User: The target is a DUF5678 domain-containing protein from Chloroflexota, possibly just one domain, and the binder is a nanobody.

Target: MNTAAKSTDLREDAQLVIDVLSEKENIQLDYSADSVSWLDAYIEEHRAQLDEREKSLLQEKFGAFFGESIRHNYGGRWVKVNSDRWMIVFDEERQMSPFEIIGEHLDHHIELTEVFEHLPDYIHARRN

Starting nanobody: QVQLVESGGGLVQAGGSLRLSCAASGSIGPIIAMGWYRQAPGKERELVAAIRSSGRTKYADSVKGRFTISRDNAKNTVYLQMNSLKPEDTAVYYCNFQILSQRGRRIYVNAYWGKGTPVTVSS

Structure prediction before any mutation:
């Protein structure tokens, strides 16, 4: 979960991830698919070294980054559903928690890059 | 719901080959990735190979050049061809399918795992 009070706090968290990791890892991150793919690999490389407190912190920060990457590429808006839960809402039928997705990747491998790249097809698919 | 059925494991001498397969049964939603993991006694489960819905593959460094992942889209089946097997390849091998799913309005990733198939490579 993320306890941010405002959506601007989430955008600041995402920018902080970009700034800190770009400096630390000597690369240039942004909200592109390539940067999401880089984060996918970064989590894979470091997961085994993280304790539960570290995973919880990274879930908050990387979740904000992942959510901003989705917003920048595919639209949607941040919606606070309660005091400590934020969602990206695409429409009346579709929303997601970027924090939940990142949390699963922190706990075990998922194909985070494939989620990101195929999300617009899923969001825009006609309902039967 | 979805059940994964693995086959093809067993005992083989070093330098030998095995072919694993994993088929999904039941109702299948949209699949974003299929893969193989392994776990040796006393070690954590590790990715061996994955094939994504795009067709892109990835392999653990320890198996590159020796293992090949492939799929049959019509049968919702993933394969792992294991050549030039070494004793350090001994493990239980698990297949994994990842599917984008929805519960109510929430989109999430659902992961399905096989029961595992033992592979033993003797020297």
């Amino acid at each position: 979960m993320n306890t941010a009070a405002k959506s601007t706090d989430l955008r600041e968290d995402a920018q902080l991830v970009i700034d800190v990791l770009s400096e630390k890892e000597n690369i240039q991150l942004d909200y592109s698919a390539d940067s999401v793919s880089w984060l996918d690999a970064y989590i894979e490389e470091h997961r085994a070294q993280l304790d539960e407190r570290e995973k919880s912190l990274l879930q908050e920060k990387f979740g904000a980054f992942f959510g901003e990457s989705i917003r920048h590429n595919y639209g949607g808006r941040w919606v606070k559903v309660n005091s400590d839960r934020w969602m990206i809402v695409f429409d009346e039928e579709r929303q997601m928690s970027p924090f939940e997705i990142i949390g699963e990747h922190l706990d075990h491998h998922i194909e985070l890059t494939e989620v990101f790249e195929h999300l617009p097809d899923y969001i825009h698919a006609r309902r039967n | 719901q979805v059940q994964l059925v693995e086959s093809g494991g067993g005992l083989v001498q070093a330098g030998g080959s095995l072919r694993l397969s994993c088929a999904a049964s039941g109702s299948i939603g949209p699949i974003i990735a299929m893969g193989w993991y392994r776990q040796a006694p006393g070690k954590e489960r590790e990715l061996v190979a994955a094939i994504r819905s795009s067709g892109r593959t990835k392999y653990a460094d320890s198996v590159k050049g020796r293992f090949t992942i492939s799929r049959d889209n019509a049968k919702n089946t993933v394969y792992l061809q294991m050549n030039s097997l070494k004793p350090e390849d001994t493990a239980v091998y698990y297949c994994n399918f990842q599917i984008l799913s929805q519960r109510g309005r929430r989109i999430y990733v659902n992961a399905y795992w096989g029961k595992g198939t033992p592979v033993t490579v003797s020297s």

How does this design sit?

Reply: All structures and binding outcomes here are predictions, with no experiment behind them. Numbering is sequential along each chain, not by an antibody scheme.

The nanobody's CDR1 and CDR2 face a target helix, with CDR2 arginines forming salt bridges to the target's Glu111, Glu114 and Glu117. In CDR3, Gln98 hydrogen-bonds to a target loop, Leu100 rests against target Tyr122, and Arg105 and Ile107 pair backbone to backbone with Gln95 on a target strand.

User: What does p.Arg105Gly do in CDR3?

Reply: This candidate is expected to be a weaker binder. Glycine keeps the backbone bond to target Gln95, but loses arginine's hydrogen bond to the backbone of target Glu92 and its contact with Glu92, Glu93 and Gln95. The long side chain seems to add something that backbone pairing cannot.

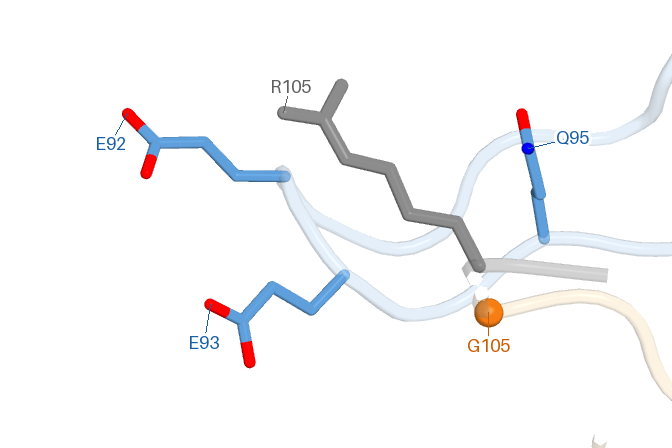
The substitution p.Arg105Gly beside target Glu92, Glu93 and Gln95, with the old side chain gray, the new one orange and target residues blue. Each close-up shows one of several predicted models, with close polar atoms joined by dashes; the discussion ignores those that don't recur across predictions.

User: And p.Leu100Ala?

Reply: The calculation strongly disfavors it. Leucine lies against target Tyr122, whereas with alanine no reliable pose emerges. A methyl group is probably too short to hold this hydrophobic contact.

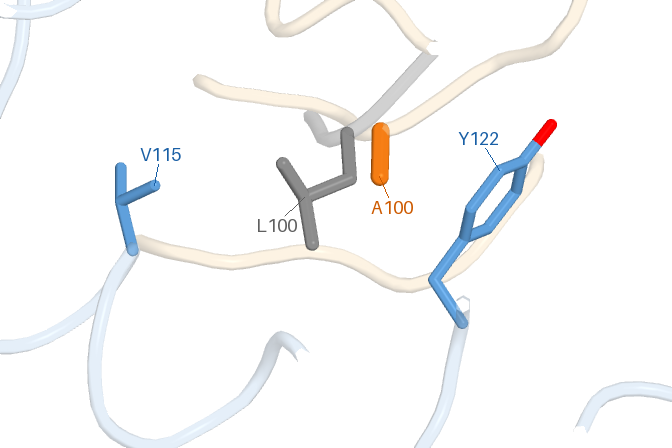
The site of p.Leu100Ala, with target Val115 and Tyr122.

User: What about p.Leu100Met?

Reply: This one is expected to be a stronger binder, and it becomes the parent sequence. Methionine keeps the contact with target Tyr122 and also reaches His118 and Leu119. Its flexible, unbranched chain apparently fits the helix better, even though binder Arg56 loses a salt bridge and Val109 loses contact with target Ile110.

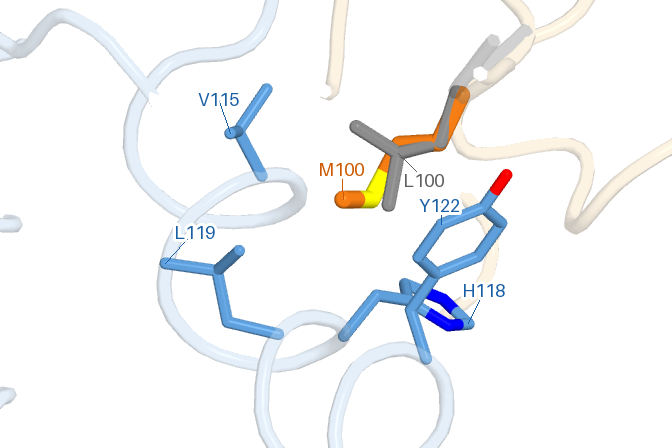
The substitution p.Leu100Met among target Val115, His118, Leu119 and Tyr122.

User: How does p.Arg105Gly fare with Met100 present?

Reply: It is again disfavored by the calculation. The backbone bond to target Gln95 survives, but the side-chain contacts along Glu92, Glu93 and Gln95 vanish. Binder Arg56 regains its salt bridge to target Glu114, apparently without making up the loss.

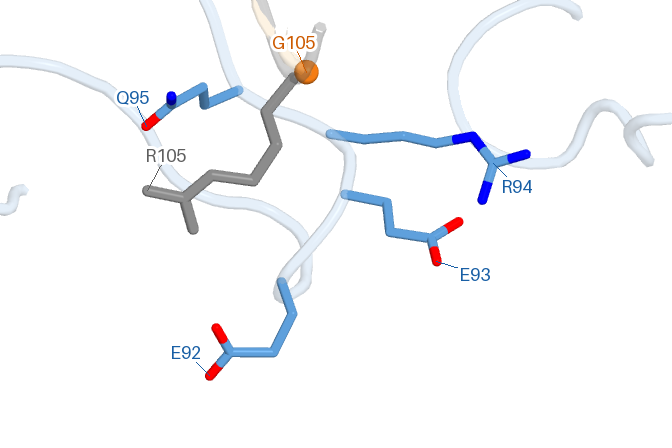
The substitution p.Arg105Gly near target Glu92, Glu93, Arg94 and Gln95.

User: What happens with p.Ile32Trp in CDR1?

Reply: A much weaker binder is expected. Isoleucine nestles against target Glu114, Val115 and His118, and with tryptophan the nanobody has no dependable placement. The large indole may simply not fit against the helix.

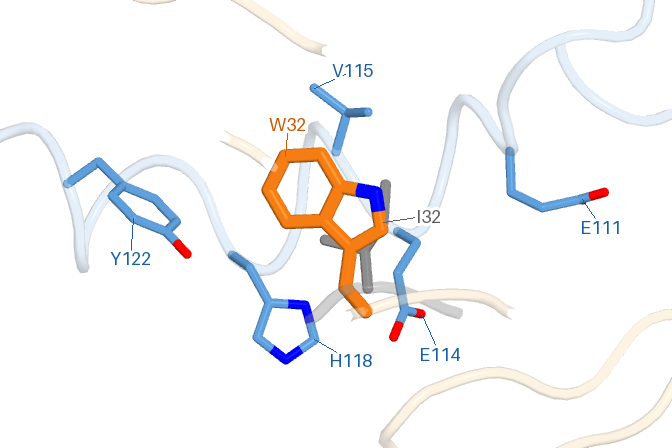
The site of p.Ile32Trp, with target Glu114, Val115 and His118.

User: And p.Ala33Arg together with p.Arg52His?

Reply: The pair is heavily disfavored. Arg33 extends alanine's contact with target Glu111 to Glu114. His52 hydrogen-bonds to target Glu114 and touches His118, but gives up Arg52's salt bridge to Glu111. Binder Gln98 also loses its bond to target His109. Moving the positive charge does not restore the salt bridge, though neither substitution can be blamed alone.

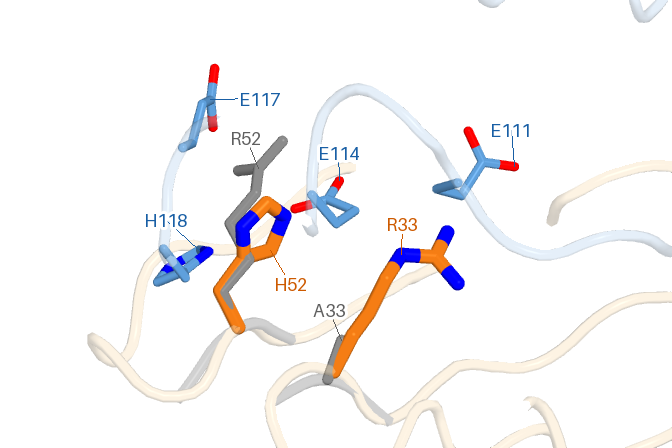
The substitutions p.Arg52His and p.Ala33Arg near target Glu111, Glu114 and His118, with the old binder laid onto the new pose.

User: What of p.Gly104Leu in CDR3?

Reply: It is expected to be a far weaker binder. Glycine only grazes target Glu93, and leucine finds no lasting contact, while neighboring Arg105 loses side-chain contact with target Glu92 and Gln95. The loop may need a backbone shape that glycine adopts more easily.

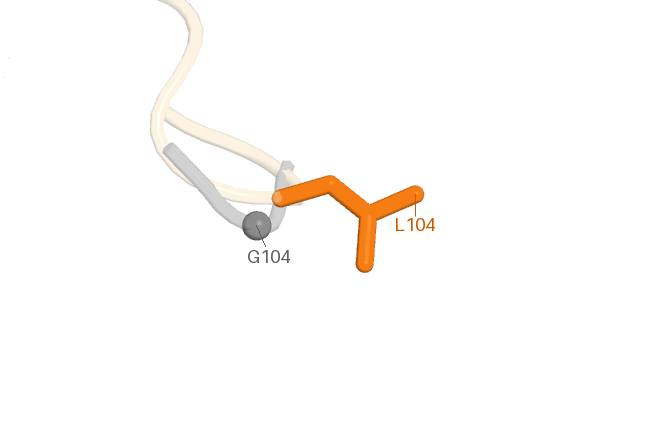
The substitution p.Gly104Leu, with no target residue close enough to be drawn.

User: How does p.Pro30Arg do in CDR1?

Reply: The calculation favors it, so Arg30 joins Met100 in the parent sequence. Proline touches only target Tyr122. Arginine lies along His118, Asp121 and Tyr122 and forms a salt bridge with Asp121, so its length and charge both appear to suit this part of the helix.

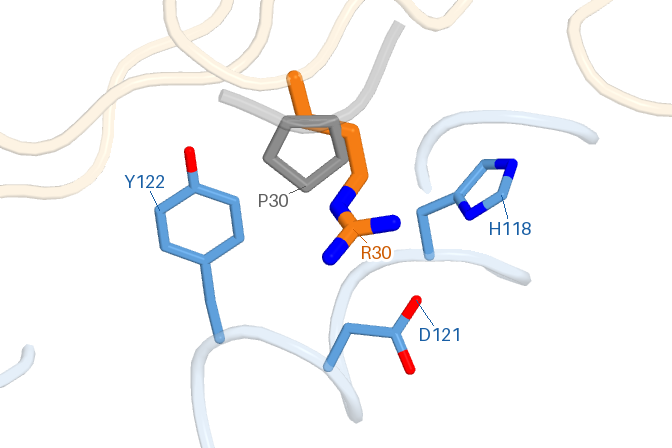
The substitution p.Pro30Arg beside target His118, Asp121 and Tyr122.

User: What about p.Ala33Asn with p.Arg56Tyr?

Reply: Together they are expected to make a weaker binder. Asn33 touches target Glu111 just as alanine does, while Tyr56 loses arginine's salt bridge to target Glu114 and makes no stable contact. Losing charge beside an acidic surface is a plausible cause, but the two effects are not separated.

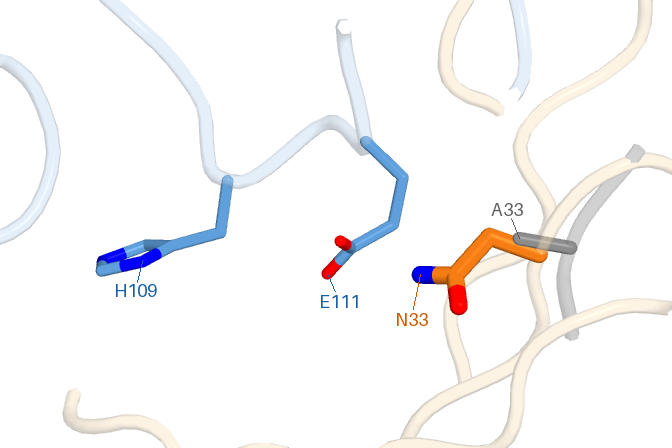
The substitution p.Ala33Asn near target His109 and Glu111.

User: And p.Arg30Gly with p.Val109Arg?

Reply: This candidate is strongly disfavored. Gly30 gives up all of arginine's contacts, including the salt bridge to target Asp121. Val109 sits among the target's hydrophobic Ile101, Ile110 and Val115, whereas Arg109, in a different pose, bonds to target Ser37 and Glu117. Either removing an anchor or putting charge into a hydrophobic patch could displace the nanobody.

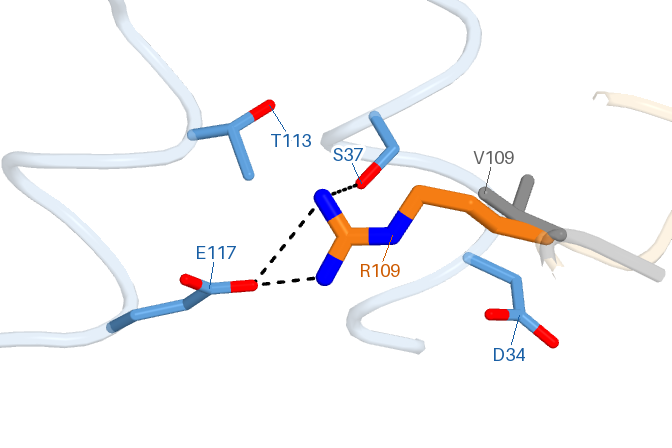
The substitution p.Val109Arg near target Ser37 and Glu117, with the old binder laid onto the new pose.

User: What does p.Arg106Trp do in CDR3?

Reply: A weaker binder is expected. Arg106 touches target Met87 and forms a salt bridge with Glu100, although it lies near the target's like-charged Arg85. Tryptophan removes that repulsion and touches Met87, Gln95 and Met96, but has no salt bridge. The charge pair seems worth more than the added surface.

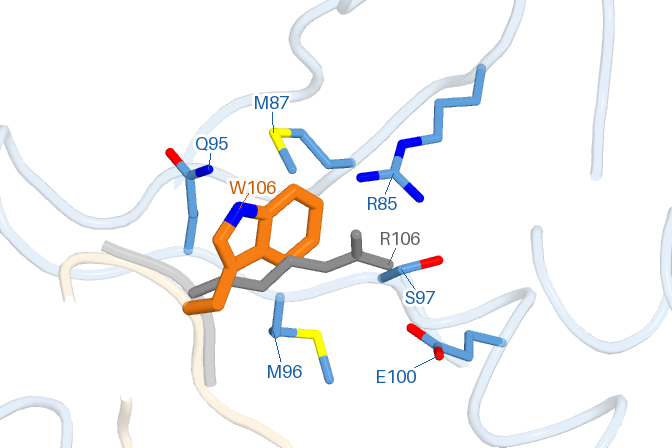
The substitution p.Arg106Trp among target Arg85, Met87, Gln95, Met96 and Glu100.

User: And p.Arg106Tyr combined with p.Ile107Val?

Reply: The calculation disfavors the combination. Tyr106 keeps contact with target Met87 but loses the Glu100 salt bridge. Val107 preserves the backbone bond to target Gln95 and touches Tyr122, while binder Gln102 loses its bond to target Glu93. This fits a preference for arginine at 106 without isolating it.

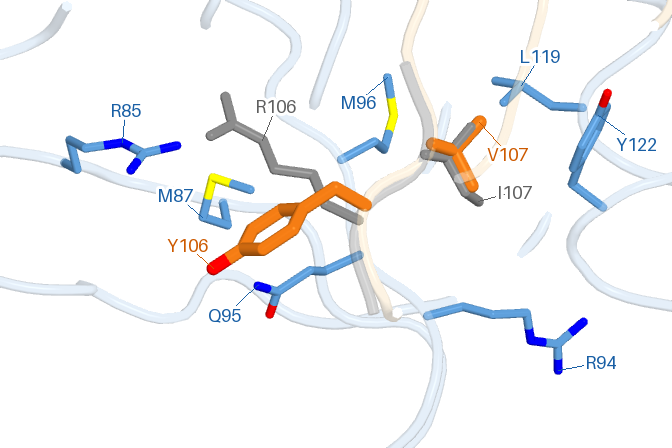
The substitutions p.Arg106Tyr and p.Ile107Val near target Met87, Gln95 and Tyr122.

User: How about p.Ser53Pro with p.Ile107Leu?

Reply: That is expected to be a much weaker binder. In CDR2, proline still touches target Glu114 but cannot make serine's hydrogen bonds to Glu114 and His118. Leu107 keeps the pairing with target Gln95 and gains contact with Met96 and Tyr122, while binder Met100 loses Tyr122. The missing hydroxyl or the rearrangement around Tyr122 could be responsible.

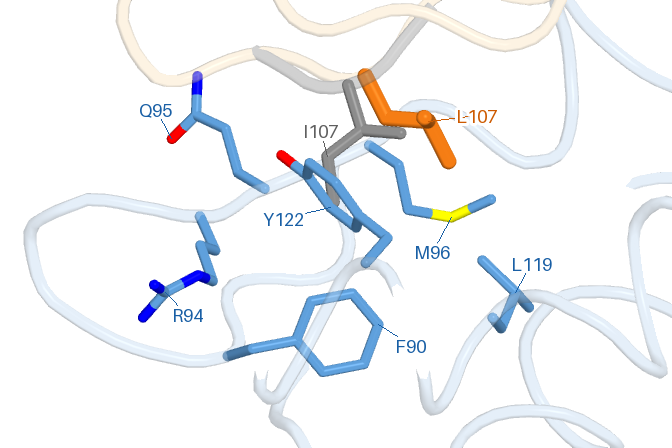
The substitution p.Ile107Leu near target Gln95, Met96 and Tyr122.

User: What comes of p.Asn110Arg in CDR3?

Reply: The prediction is essentially unchanged, and the parent sequence stays. Asparagine has no consistent target contact, and arginine only brushes target Glu104. A nearby opposite charge seems to offer little unless the two engage.

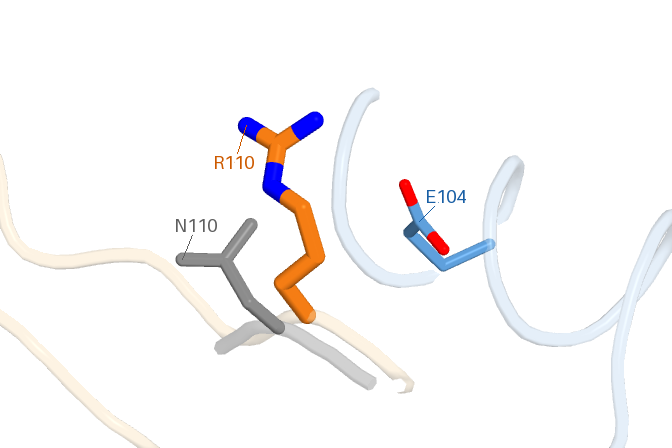
The substitution p.Asn110Arg near target Glu104.

User: And p.Ser101Leu with p.Ile107Trp?

Reply: They are sharply disfavored. In the parent sequence, Ser101 skims target Tyr122 and Ile107 pairs with Gln95. With both enlarged, no trustworthy pose is found. Crowding is possible, but there are no new contacts to show the cause.

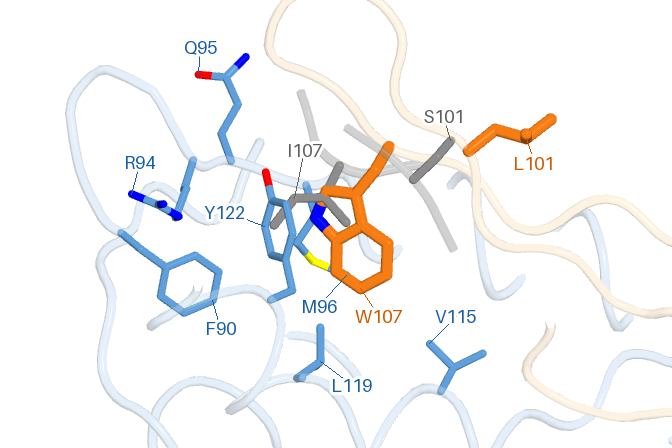
The sites of p.Ile107Trp and p.Ser101Leu, with target Phe90, Gln95, Leu119 and Tyr122.

User: What about p.Arg105Gly plus p.Arg106Asn?

Reply: This candidate is expected to be a weaker binder. Gly105 retains only its backbone bond to target Gln95. Asn106 hydrogen-bonds to Gln95 but loses target Met87 and the Glu100 salt bridge. The new bond apparently cannot replace what the two arginines supply.

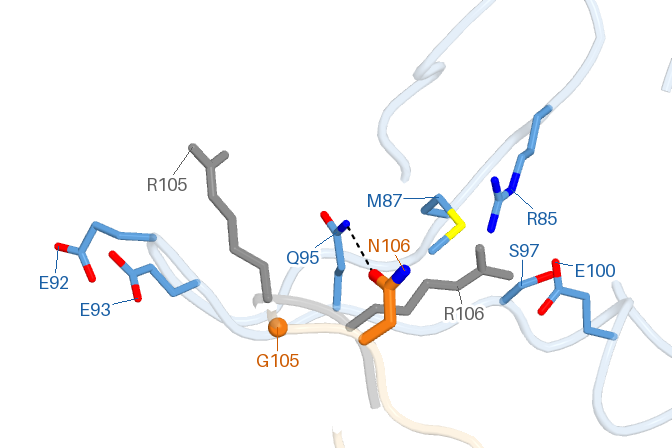
The substitutions p.Arg105Gly and p.Arg106Asn near target Met87, Glu93, Gln95 and Glu100.

User: How do p.Gln98Asn and p.Val109Ala fare together?

Reply: The calculation strongly favors them, and both enter the parent sequence. Asn98 keeps glutamine's bonds to the backbone of target His109 and Glu111 and its contact with Ile110. Ala109 still touches target Ile101 and Val115, though no longer Ile110. Elsewhere, binder Tyr37 meets target His109 and binder Ala111 bonds through its backbone to target Glu104, while Ser53 loses its bond to target Glu114. The shorter side chains may let the nanobody settle closer, but the credit belongs to the pair.

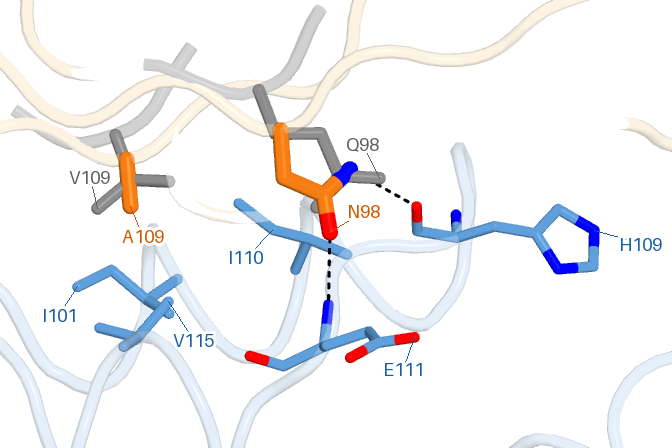
The substitutions p.Gln98Asn and p.Val109Ala among target Ile101, His109, Ile110, Glu111 and Val115.

User: What does p.Ala111Pro do in CDR3?

Reply: It is expected to bind about equally well, so it is not carried forward. Alanine touches target His108 and bonds through its backbone to Glu104, while proline, lacking an amide hydrogen, merely rests against Glu104. The pose shifts, and binder Arg30 trades its Asp121 salt bridge for hydrogen bonds to target His118 and Tyr122. Gains and losses seem to cancel.

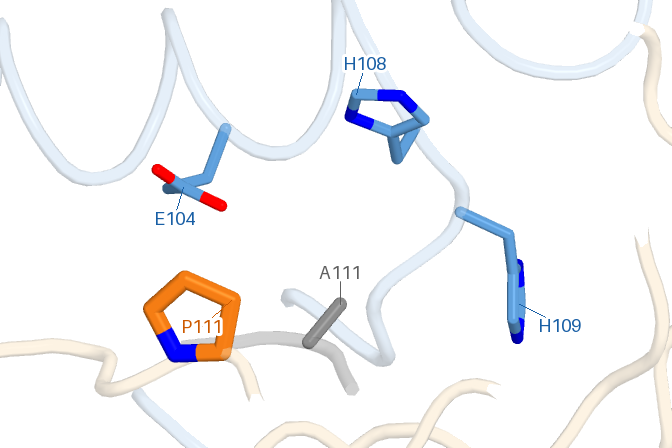
The substitution p.Ala111Pro beside target Glu104, His108 and His109.

User: Which design comes out best overall?

Reply: The one carrying p.Pro30Arg, p.Gln98Asn, p.Leu100Met and p.Val109Ala. It is expected to be a much stronger binder than the starting design, and its interface is predicted with confidence.

Final nanobody: QVQLVESGGGLVQAGGSLRLSCAASGSIGRIIAMGWYRQAPGKERELVAAIRSSGRTKYADSVKGRFTISRDNAKNTVYLQMNSLKPEDTAVYYCNFNIMSQRGRRIYANAYWGKGTPVTVSS

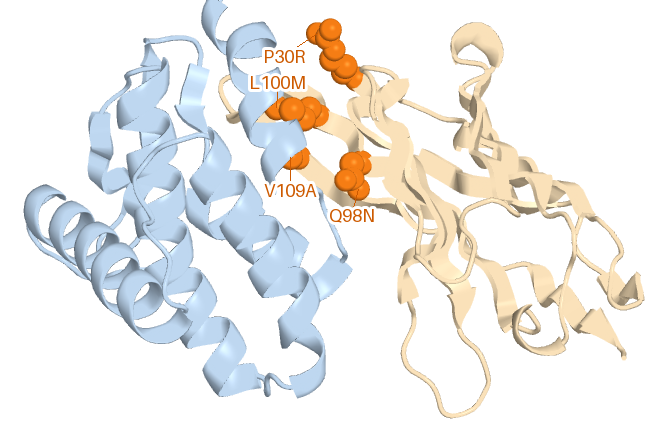
The whole final complex, with the target pale blue, the binder pale orange and side chains that differ from the start as orange spheres.

User: So what does this target want from a binder?

Reply: The predictions favor a close hydrophobic fit against the target helix bearing Val115, His118, Leu119 and Tyr122, supplied by flexible methionine at binder position 100 and isoleucine at 32. Around that, they favor arginines facing acidic target residues: 30 at Asp121, 52 at Glu111, 105 along Glu92 and Glu93, and 106 at Glu100.

They also favor compact asparagine at 98 together with alanine at 109, beside the target's His109 to Glu111 loop and its Ile101 and Val115. The best design keeps binder Ser53 bonded to target His118, glycine at 104, and the backbone pairing of 105 and 107 with target Gln95.

The calculation argues against alanine at 100, bulk at 32 or 104, glycine at 105 and trading away the charge at 106. Proline at 53, tryptophan at 107 and arginine at 109 also warrant caution, though each appears only alongside another substitution.